# Fitting a minibinder to muconolactone delta-isomerase

How can a small protein cover a greasy patch while satisfying the charges around it? This site on Pseudomonas muconolactone delta-isomerase poses that problem. A helix displays valine and leucine beside arginine, lysine and glutamate, and a neighbouring strand offers a tryptophan, another glutamate and backbone groups able to form hydrogen bonds.

Target sequence: MTFQRRSNSKPRFTVMRSFAIALTATLTFSLANAAFAAQQLPKVPTTKIIAIGSLTPTATPDAVSAVLPEEVRETVKLSLAGKIEQWNVRTDKSGVVFVLNVTDVSEARDMFAKMPLDKAGLMTFEFIPVGPLSPLALLLDQPAH

Starting binder, 94 residues: SGFFRRLLDRAETKEEFLRIAERIFSEYLPRFERDDDLAADFVLAVAGFALENFASVRAVERYLQKFLRGVPEGNAEEKPRYFREFVRGLAEGN

This is the structural model for those sequences.
């Protein structure tokens, strides 16, 4: 009879509900503040595009190996044309990451659609336009005198 | 195409490789600037020769990427220096 105080878990459950509500309100407030801060930051031009390549579900090692020498040659051609800032293989899964010197996502998409792996249906790309690190300007807004 | 590779294959030492590679680059640079296939063939022939004879994959990747990043930004006076750094990096990188 003495452990209606395990029902004191009910106060803990009630406290957890109040804590969850407080966390939700805090997150909502934080999201509103982030949206307000984002409106105050200067908009930036796109200066690079990140291209993230992943093998398709139909890609086999043999199919990729058959195409890969031509893919490397075409990548070198793009790099010599100044289109590629950097390119590396992924270590989290089979794929590649490029930093591109193009500023139009449709240009990047068209450029990679002509590549041997993409034409063979062995690779797909996600393109992420990026620009200057505009928050650095906030250092100039600090009235340090 | 094996044209540049056949020229490089005349090298028996790293010093001969450097001399031949730098000569080809100097002689063909105007052609490379107008012909992406020819330029890519040469760059890959250089990298392939180094891989087969004295360079590690890591060294080739490092120096190839450095070269490819530098050349499009370089003026005509800088490009021979960038290429020299590339081939010397390959020869000395192991």
């Amino acid at each position: 009879m003495t452990f209606q105080r395990r029902s004191n878990s009910k106060p803990r459950f009630t406290v957890m509900r109040s804590f969850a509500i407080a966390l939700t309100a805090t997150l909502t407030f934080s999201l509103a503040n982030a949206a307000f801060a984002a409106q105050q930051l200067p908009k930036v031009p796109t200066t690079k595009i990140i291209a993230i390549g992943s093998l398709t579900p139909t890609a086999t090692p043999d199919a990729v190996s058959a195409v890969l020498p031509e893919e490397v040659r075409e990548t070198v051609k793009l790099s010599l044309a100044g289109k590629i800032e950097q390119w590396n293989v992924r270590t989290d899964k089979s794929g590649v990451v490029f930093v591109l010197n193009v500023t139009d996502v449709s240009e990047a998409r068209d450029m990679f659609a002509k590549m041997p792996l993409d034409k063979a249906g062995l690779m797909t790309f996600e393109f992420i336009p990026v620009g200057p690190l505009s928050p650095l300007a906030l250092l100039l807004d600090q009235p340090a005198h | 195409s094996g044209f540049f590779r056949r020229l490089l294959d005349r090298a028996e030492t790293k010093e001969e490789f450097l001399r031949i590679a730098e000569r080809i680059f100097s002689e063909y640079l105007p052609r490379f600037e107008r012909d992406d296939d020819l330029a890519a063939d040469f760059v890959l022939a250089v990298a392939g020769f180094a891989l087969e004879n004295f360079a590690s994959v890591r060294a080739v990747e490092r120096y190839l990427q450095k070269f490819l990043r530098g050349v499009p930004e370089g003026n005509a006076e800088e490009k021979p220096r960038y290429f020299r750094e590339f081939v010397r990096g390959l020869a000395e990188g192991n």

All structures here are computed, so every effect on binding is a prediction, not a measurement.

On the binder's third helix, Asp36, Asp37 and Ala40 start against target Lys77, with Asp37 forming a salt bridge. Binder Asp41 pairs with target Arg73, which binder Leu44 also touches. On the fourth helix, Gln65 meets target Trp87, while binder Leu68 and Pro72 lie against target Leu80. Each candidate is made from, and compared with, the best design so far, called the template.

## Aspartate 37 to tryptophan, leucine 44 to phenylalanine, arginine 69 to histidine

Do these mutations hurt or help binding?

Prediction: They hurt greatly, leaving no reliable bound structure. In the template, Asp37 pairs with target Lys77, Leu44 rests on target Arg73, and Arg69 grazes target Glu85. Losing the salt bridge while adding bulky rings is a plausible cause.

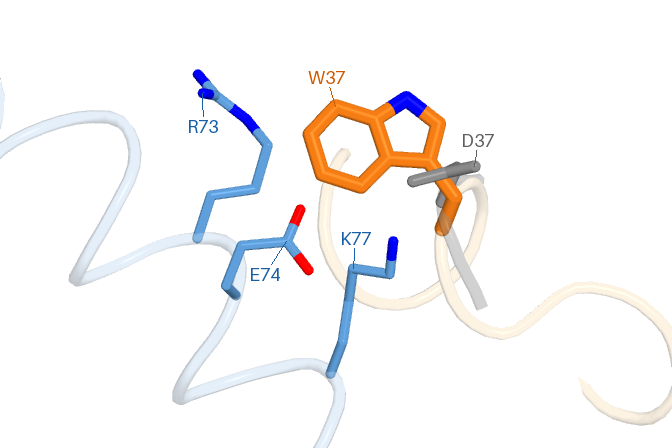
Aspartate 37 to tryptophan is overlaid on the template pose near target Arg73, Glu74 and Lys77, with the old side chain gray, the new orange and target residues blue. Throughout, dashed lines are the polar contacts of just the one model drawn; the description keeps to bonds found in a majority of the models.

## Aspartate 36 to asparagine, alanine 39 to tyrosine, leucine 68 to isoleucine

Does this combination favour or disfavour binding?

Prediction: It strongly disfavours binding, and the binder cannot be placed with confidence. The template's Asp36 touches target Lys77, its Ala39 skims target Leu80, and its Leu68 covers target Val76, Ser79 and Leu80. Tyrosine may crowd this patch, or isoleucine's earlier branch may fit it poorly.

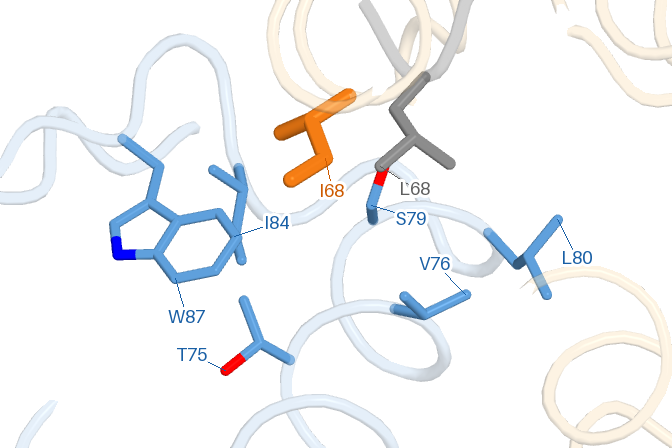
Leucine 68 to isoleucine is shown with target Val76, Ser79, Leu80 and Trp87.

## Leucine 7 to glutamate, serine 26 to alanine, glutamate 61 to serine

What do these mutations do to the interaction?

Prediction: They tighten it. None of these positions touches the target steadily, before or after, but the binder shifts: its Asp37 now leans on target Arg73, and its Ala40 and Leu44 reach target Val76. The benefit appears indirect and cannot be assigned to one mutation. This candidate becomes the template.

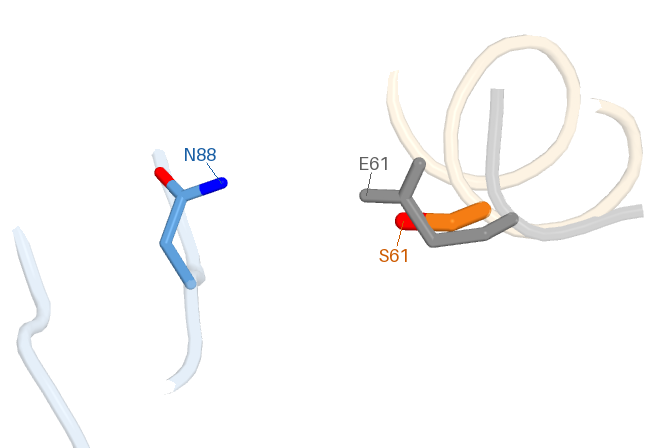
Glutamate 61 to serine is shown with target Asn88.

## Aspartate 41 to valine, leucine 68 to tyrosine

Would this pair strengthen the binder's grip?

Prediction: No, it weakens the grip severely, and no convincing complex forms. Valine cannot keep binder Asp41's salt bridge to target Arg73. Tyrosine may also be too large for the place binder Leu68 fills against target Val76, Ser79 and Leu80.

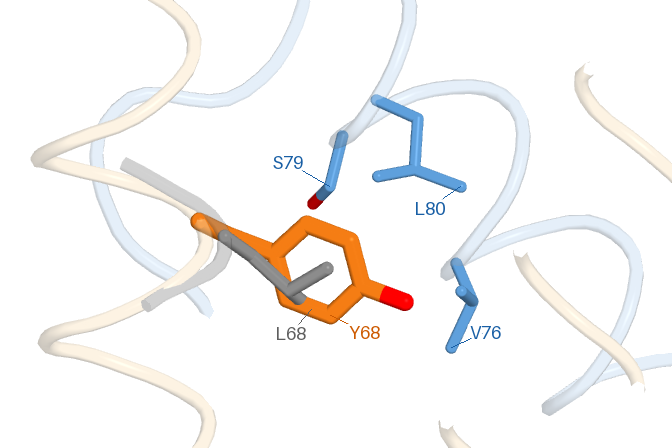
Leucine 68 to tyrosine is overlaid on the template pose beside target Val76, Ser79 and Leu80.

## Aspartate 37 to tryptophan, leucine 44 to tyrosine

If these mutations go in, does binding go down?

Prediction: Yes, it drops steeply, with no dependable docking. In this template, Asp37 forms salt bridges with target Arg73 and Lys77, and Leu44 lies on target Arg73 and Val76. The aromatic replacements remove that charge pairing and probably crowd the target helix.

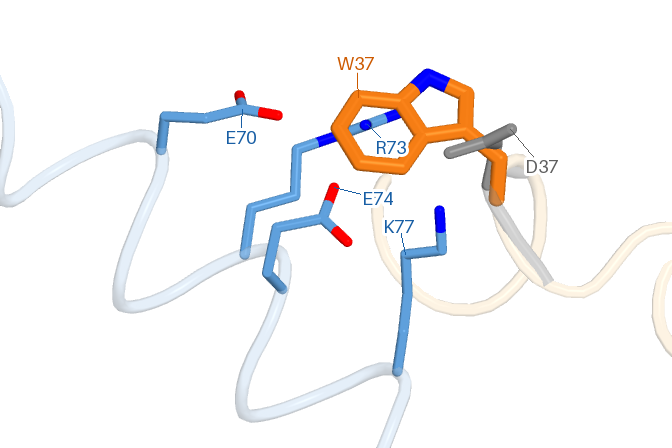
Aspartate 37 to tryptophan is overlaid on the template pose near target Glu70, Arg73, Glu74 and Lys77.

## Alanine 39 to methionine, alanine 40 to phenylalanine

Which direction does binding move with this pair?

Prediction: Sharply downward, and the binder's placement becomes uncertain. Binder Ala40 sits against target Val76 and Lys77, while binder Ala39 only brushes target Leu80. Where a methyl group already reaches the target, a phenyl ring may force the helices apart, though methionine could contribute too.

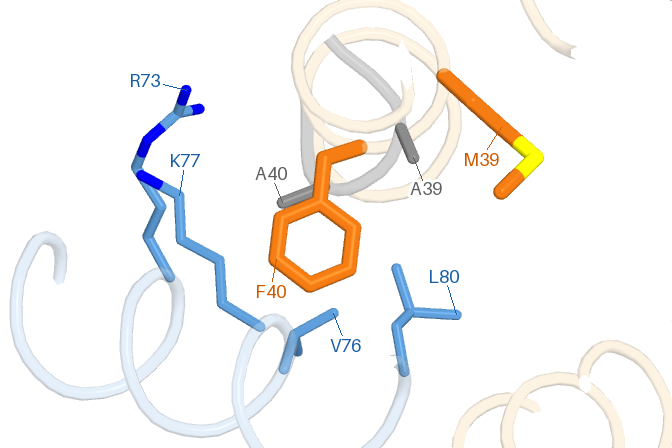
Alanine 40 to phenylalanine and alanine 39 to methionine are shown with target Arg73, Val76, Lys77 and Leu80.

## Valine 43 to leucine, glutamine 65 to isoleucine, arginine 69 to tyrosine

Does this set help binding or hurt it?

Prediction: It hurts badly, yielding no trustworthy complex. The template's Gln65 rests on target Trp87 and hydrogen-bonds to its backbone, a bond that isoleucine's side chain cannot make. Disturbing binder Arg69 against target Glu85, or binder Val43 at the edge of target Val76, may add to the loss.

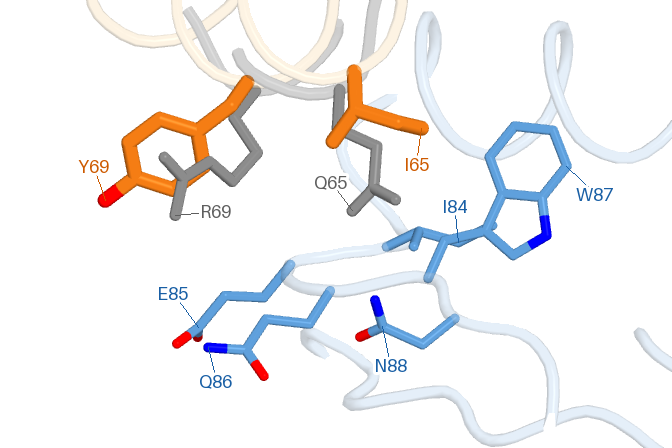
Glutamine 65 to isoleucine and arginine 69 to tyrosine are shown with target Ile84 through Asn88.

## Arginine 62 to isoleucine, proline 72 to alanine, proline 80 to isoleucine

Is binding favoured or disfavoured by these mutations?

Prediction: Neither; it stays about the same. Binder Pro72 sits against target Leu80 and Gly82, whereas alanine only grazes them and Ser79. Binder Ala40 also loses its packing on target Val76. Binder positions 62 and 80 make no lasting contact either way. Proline's packing seems dispensable in this combination, but the template is kept.

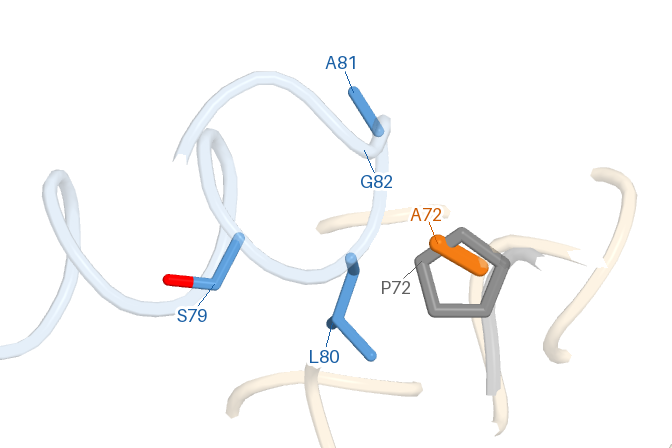
Proline 72 to alanine is shown with target Ser79, Leu80, Ala81 and Gly82.

## Aspartate 37 to tyrosine, arginine 69 to tryptophan, proline 72 to histidine

What happens to the interaction with this set?

Prediction: It loosens drastically, and no credible arrangement emerges. Binder Asp37 gives up the charge that pairs with target Arg73 and Lys77. Aromatic rings also replace binder Arg69, against target Glu85, and binder Pro72, against target Leu80 and Gly82. Both charge and shape may suffer.

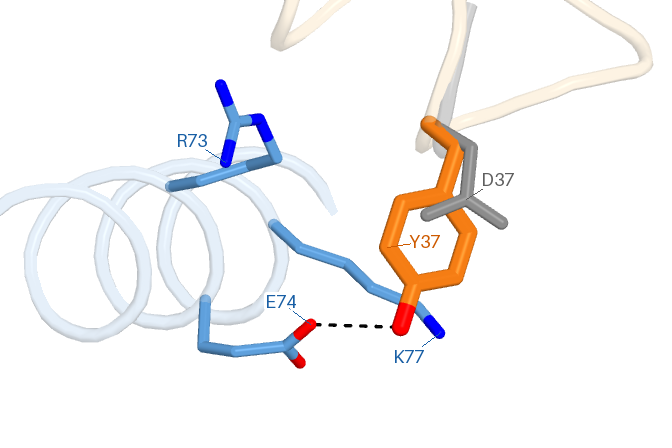
Aspartate 37 to tyrosine is shown with target Arg73, Glu74 and Lys77.

## Aspartate 41 to glutamate, glutamine 65 to tryptophan, arginine 69 to histidine

Would these mutations give a firmer grip?

Prediction: No, a far weaker one, without a reliable binding position. Glutamate keeps binder Asp41's charge but may misplace it relative to target Arg73. Tryptophan removes the amide that bonds to target Trp87's backbone, and histidine has less reach toward target Glu85 than arginine. Their effects cannot be separated.

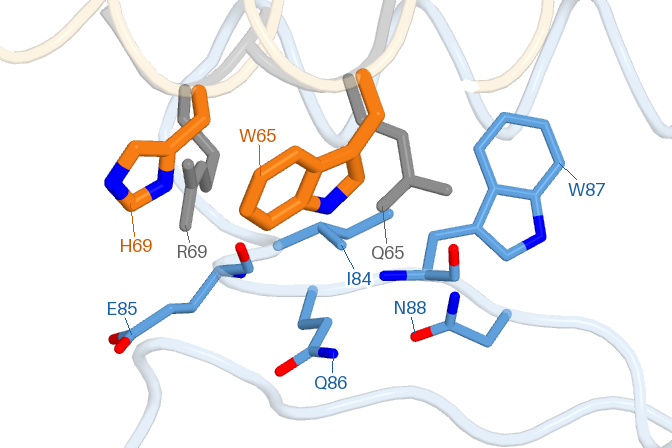
Glutamine 65 to tryptophan and arginine 69 to histidine are shown with target Ile84 through Asn88.

## Aspartate 36 to serine, leucine 44 to threonine, leucine 68 to glutamine

Does binding fall if these mutations are introduced?

Prediction: Yes, it falls a long way, leaving the complex ill defined. Binder Leu44 and Leu68 both cover target Val76, and the latter also covers target Leu80. Polar replacements probably suit this hydrophobic surface poorly. Serine also shortens the binder side chain beside target Lys77.

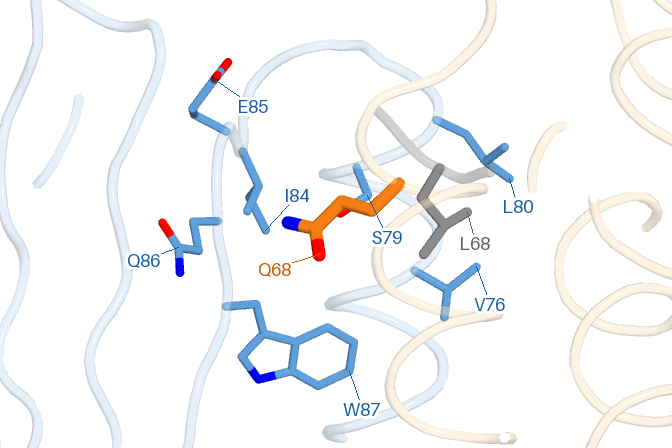
Leucine 68 to glutamine is overlaid on the template pose near target Val76, Ser79, Leu80 and Trp87.

## Aspartate 36 to leucine, arginine 58 to glutamate, tyrosine 63 to arginine

Which way does binding move with this combination?

Prediction: Upward. Binder Asp36 touches target Lys77 without forming a salt bridge; leucine instead settles on target Ala81, a nonpolar match. Binder Asp37 gains packing on target Lys77 as binder Ala40 loses it. Binder positions 58 and 63 have no steady contact before or after, so leucine is a plausible but unproven source of the gain. All three mutations enter the template.

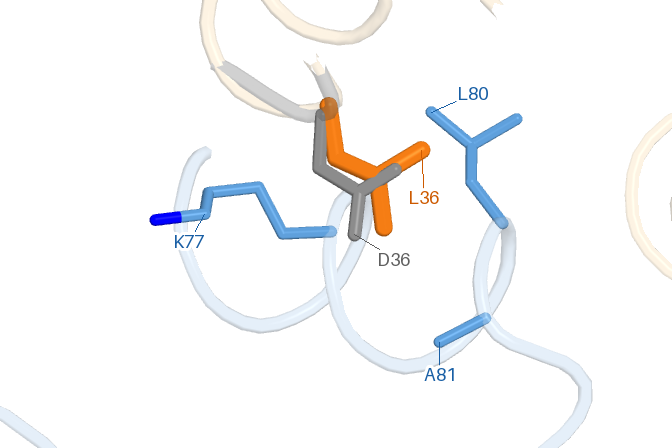
Aspartate 36 to leucine is shown near target Lys77, Leu80 and Ala81, with the old binder overlaid on the new pose.

## Leucine 36 to arginine, aspartate 37 to glutamate

Does this pair hurt or help binding?

Prediction: It hurts. Arginine keeps leucine's contact with target Ala81 and adds target Leu80. Glutamate retains the salt bridges to target Arg73 and Lys77 and stays near the like-charged Glu74, but no longer packs against the lysine. That loss, or placing a charge beside nonpolar residues, may be the cost.

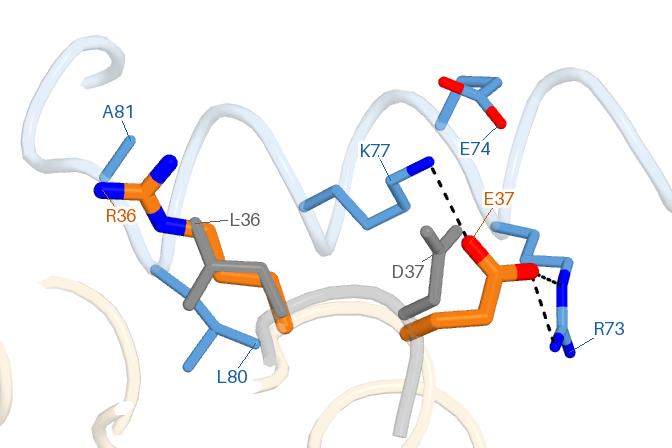
Aspartate 37 to glutamate and leucine 36 to arginine are shown with target Arg73, Lys77, Leu80 and Ala81.

## Leucine 36 to isoleucine, aspartate 37 to glutamate, leucine 51 to glutamate

Do these mutations favour or disfavour binding?

Prediction: They disfavour it heavily. The binder shifts, and isoleucine touches target Lys77 and Leu80 as well as Ala81. Binder Glu37 keeps the salt bridges but stops packing on target Arg73, while binder Ala40 regains target Lys77. Binder position 51 makes no steady contact either way. These contacts do not explain so large a loss.

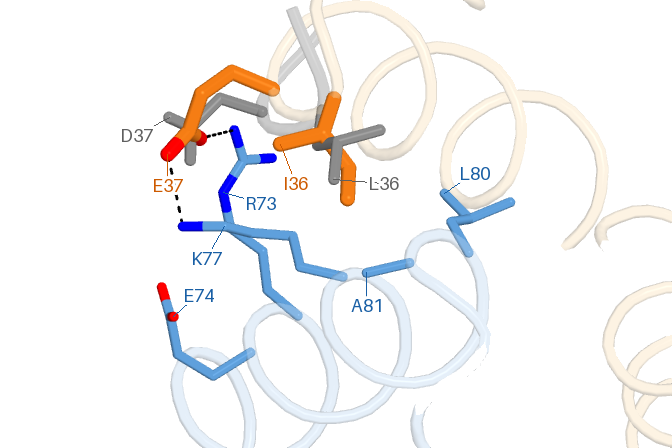
Aspartate 37 to glutamate and leucine 36 to isoleucine are shown with target Arg73, Lys77, Leu80 and Ala81.

## Glycine 70 to arginine, glutamate 73 to arginine

What does this pair do to the interaction?

Prediction: It tightens the interaction. Neither original residue holds a contact, but the binder's new Arg73 forms a salt bridge with target Glu85. Binder Asp37 also gains a backbone hydrogen bond to the target's own Arg73. Binder Arg70 finds no steady partner, so the charge reversal is the likelier cause, though it is not tested alone. This candidate becomes the template.

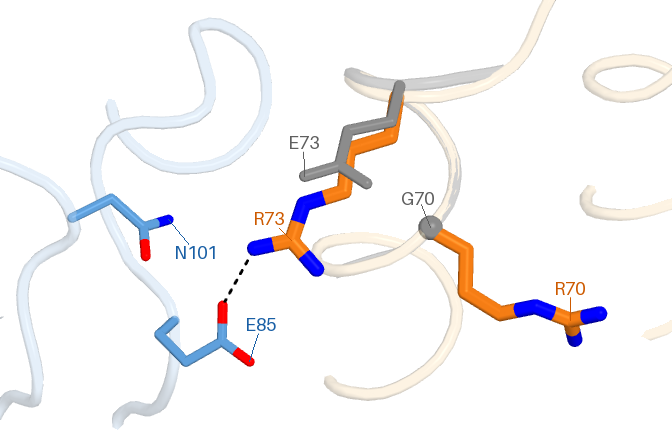
Glutamate 73 to arginine and glycine 70 to arginine are shown with target Glu85 and Asn101.

## Leucine 18 to arginine, arginine 62 to leucine

Would these mutations strengthen the hold on the target?

Prediction: No, binding stays roughly where it is. Neither binder position engages the target consistently, before or after, which probably explains the indifference. The template is unchanged.

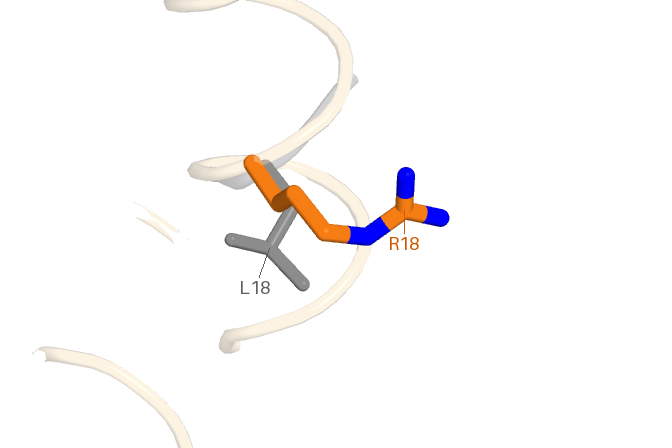
Leucine 18 to arginine is shown with no target residue near enough to draw.

## Alanine 40 to glutamine, proline 72 to leucine

With this pair in place, does binding go down?

Prediction: Yes, it drops sharply, and no well-supported complex remains. The template's Ala40 fits against target Val76, and its Pro72 against target Leu80 and Gly82. Both replacements are larger, so crowding is a reasonable inference; glutamine also brings a polar group toward the valine.

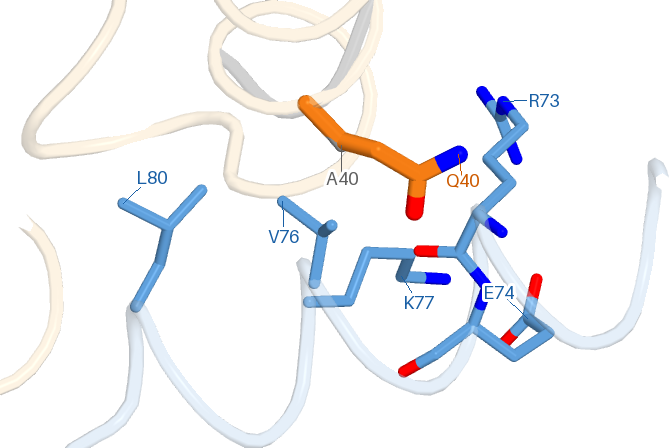
Alanine 40 to glutamine is overlaid on the template pose near target Arg73, Val76, Lys77 and Leu80.

## Glutamine 65 to leucine, valine 71 to leucine, proline 72 to glutamine

In which direction do these mutations move binding?

Prediction: Downward. Binder Leu65 still touches target Trp87 but lacks the hydrogen bond to its backbone. Binder Gln72 stays against target Gly82 and trades packing on target Leu80 for hydrogen bonds to target Asn101 and the backbone of target Ser79 and Ile84. Binder position 71 still only skims target Leu80.

Meanwhile, binder Leu68 loses its packing on target Val76 and Ser79, as does binder Arg69 on target Glu85. The new hydrogen bonds apparently fail to repay these losses, and the template stands.

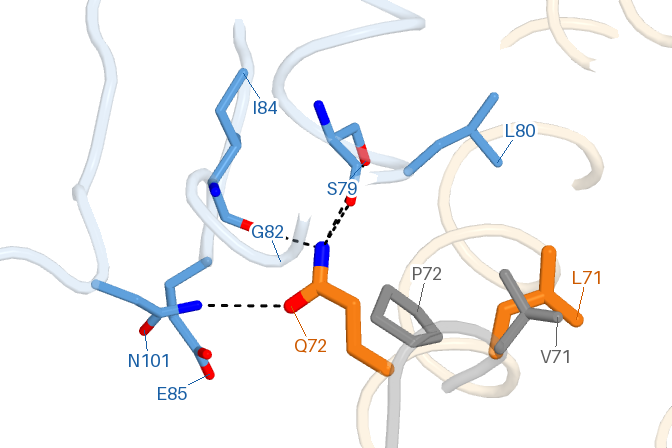
Proline 72 to glutamine and valine 71 to leucine are shown with target Ser79, Leu80, Gly82, Ile84 and Asn101.

## The resulting design

The best design is the candidate that introduces glycine 70 to arginine and glutamate 73 to arginine. It inherits Glu7, Ala26 and Ser61, followed by Leu36, Glu58 and Arg63. Its interface is modelled with confidence, and its predicted binding is far better than the starting binder's.

Final sequence: SGFFRRELDRAETKEEFLRIAERIFAEYLPRFERDLDLAADFVLAVAGFALENFASVEAVSRRLQKFLRRVPRGNAEEKPRYFREFVRGLAEGN

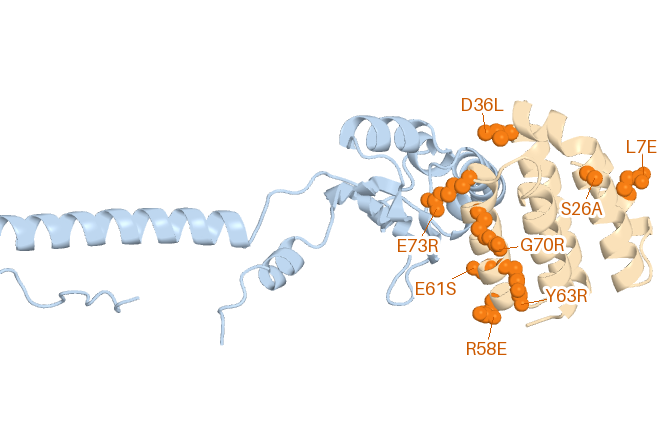
The final complex shows the target in pale blue and the binder in pale orange, with side chains that differ from the start as orange spheres.

## What this target wants from a binder

The predictions favour a closely fitted nonpolar centre. Binder Ala40, Val43, Leu44 and Leu68 gather around target Val76, while binder Leu68 and Pro72 cover target Leu80, and binder Leu36 extends the patch to target Ala81. Alanine is tolerated in place of the proline in one combination.

Around that centre, they favour matched polar groups: short acids at binder positions 37 and 41 for the basic patch of target Arg73 and Lys77, glutamine at binder position 65 for target Trp87's backbone, and arginines at binder positions 69 and 73 beside target Glu85. Mutations outside the interface can also help, apparently by adjusting how the binder sits.

The predictions argue against adding aromatic bulk to the contact face, enlarging binder Ala40, making the central leucines polar, or replacing binder Gln65, Asp37 or Asp41, even when glutamate preserves an acid's charge. Because every candidate combines mutations, these preferences are inferred from recurring patterns and are not isolated effects.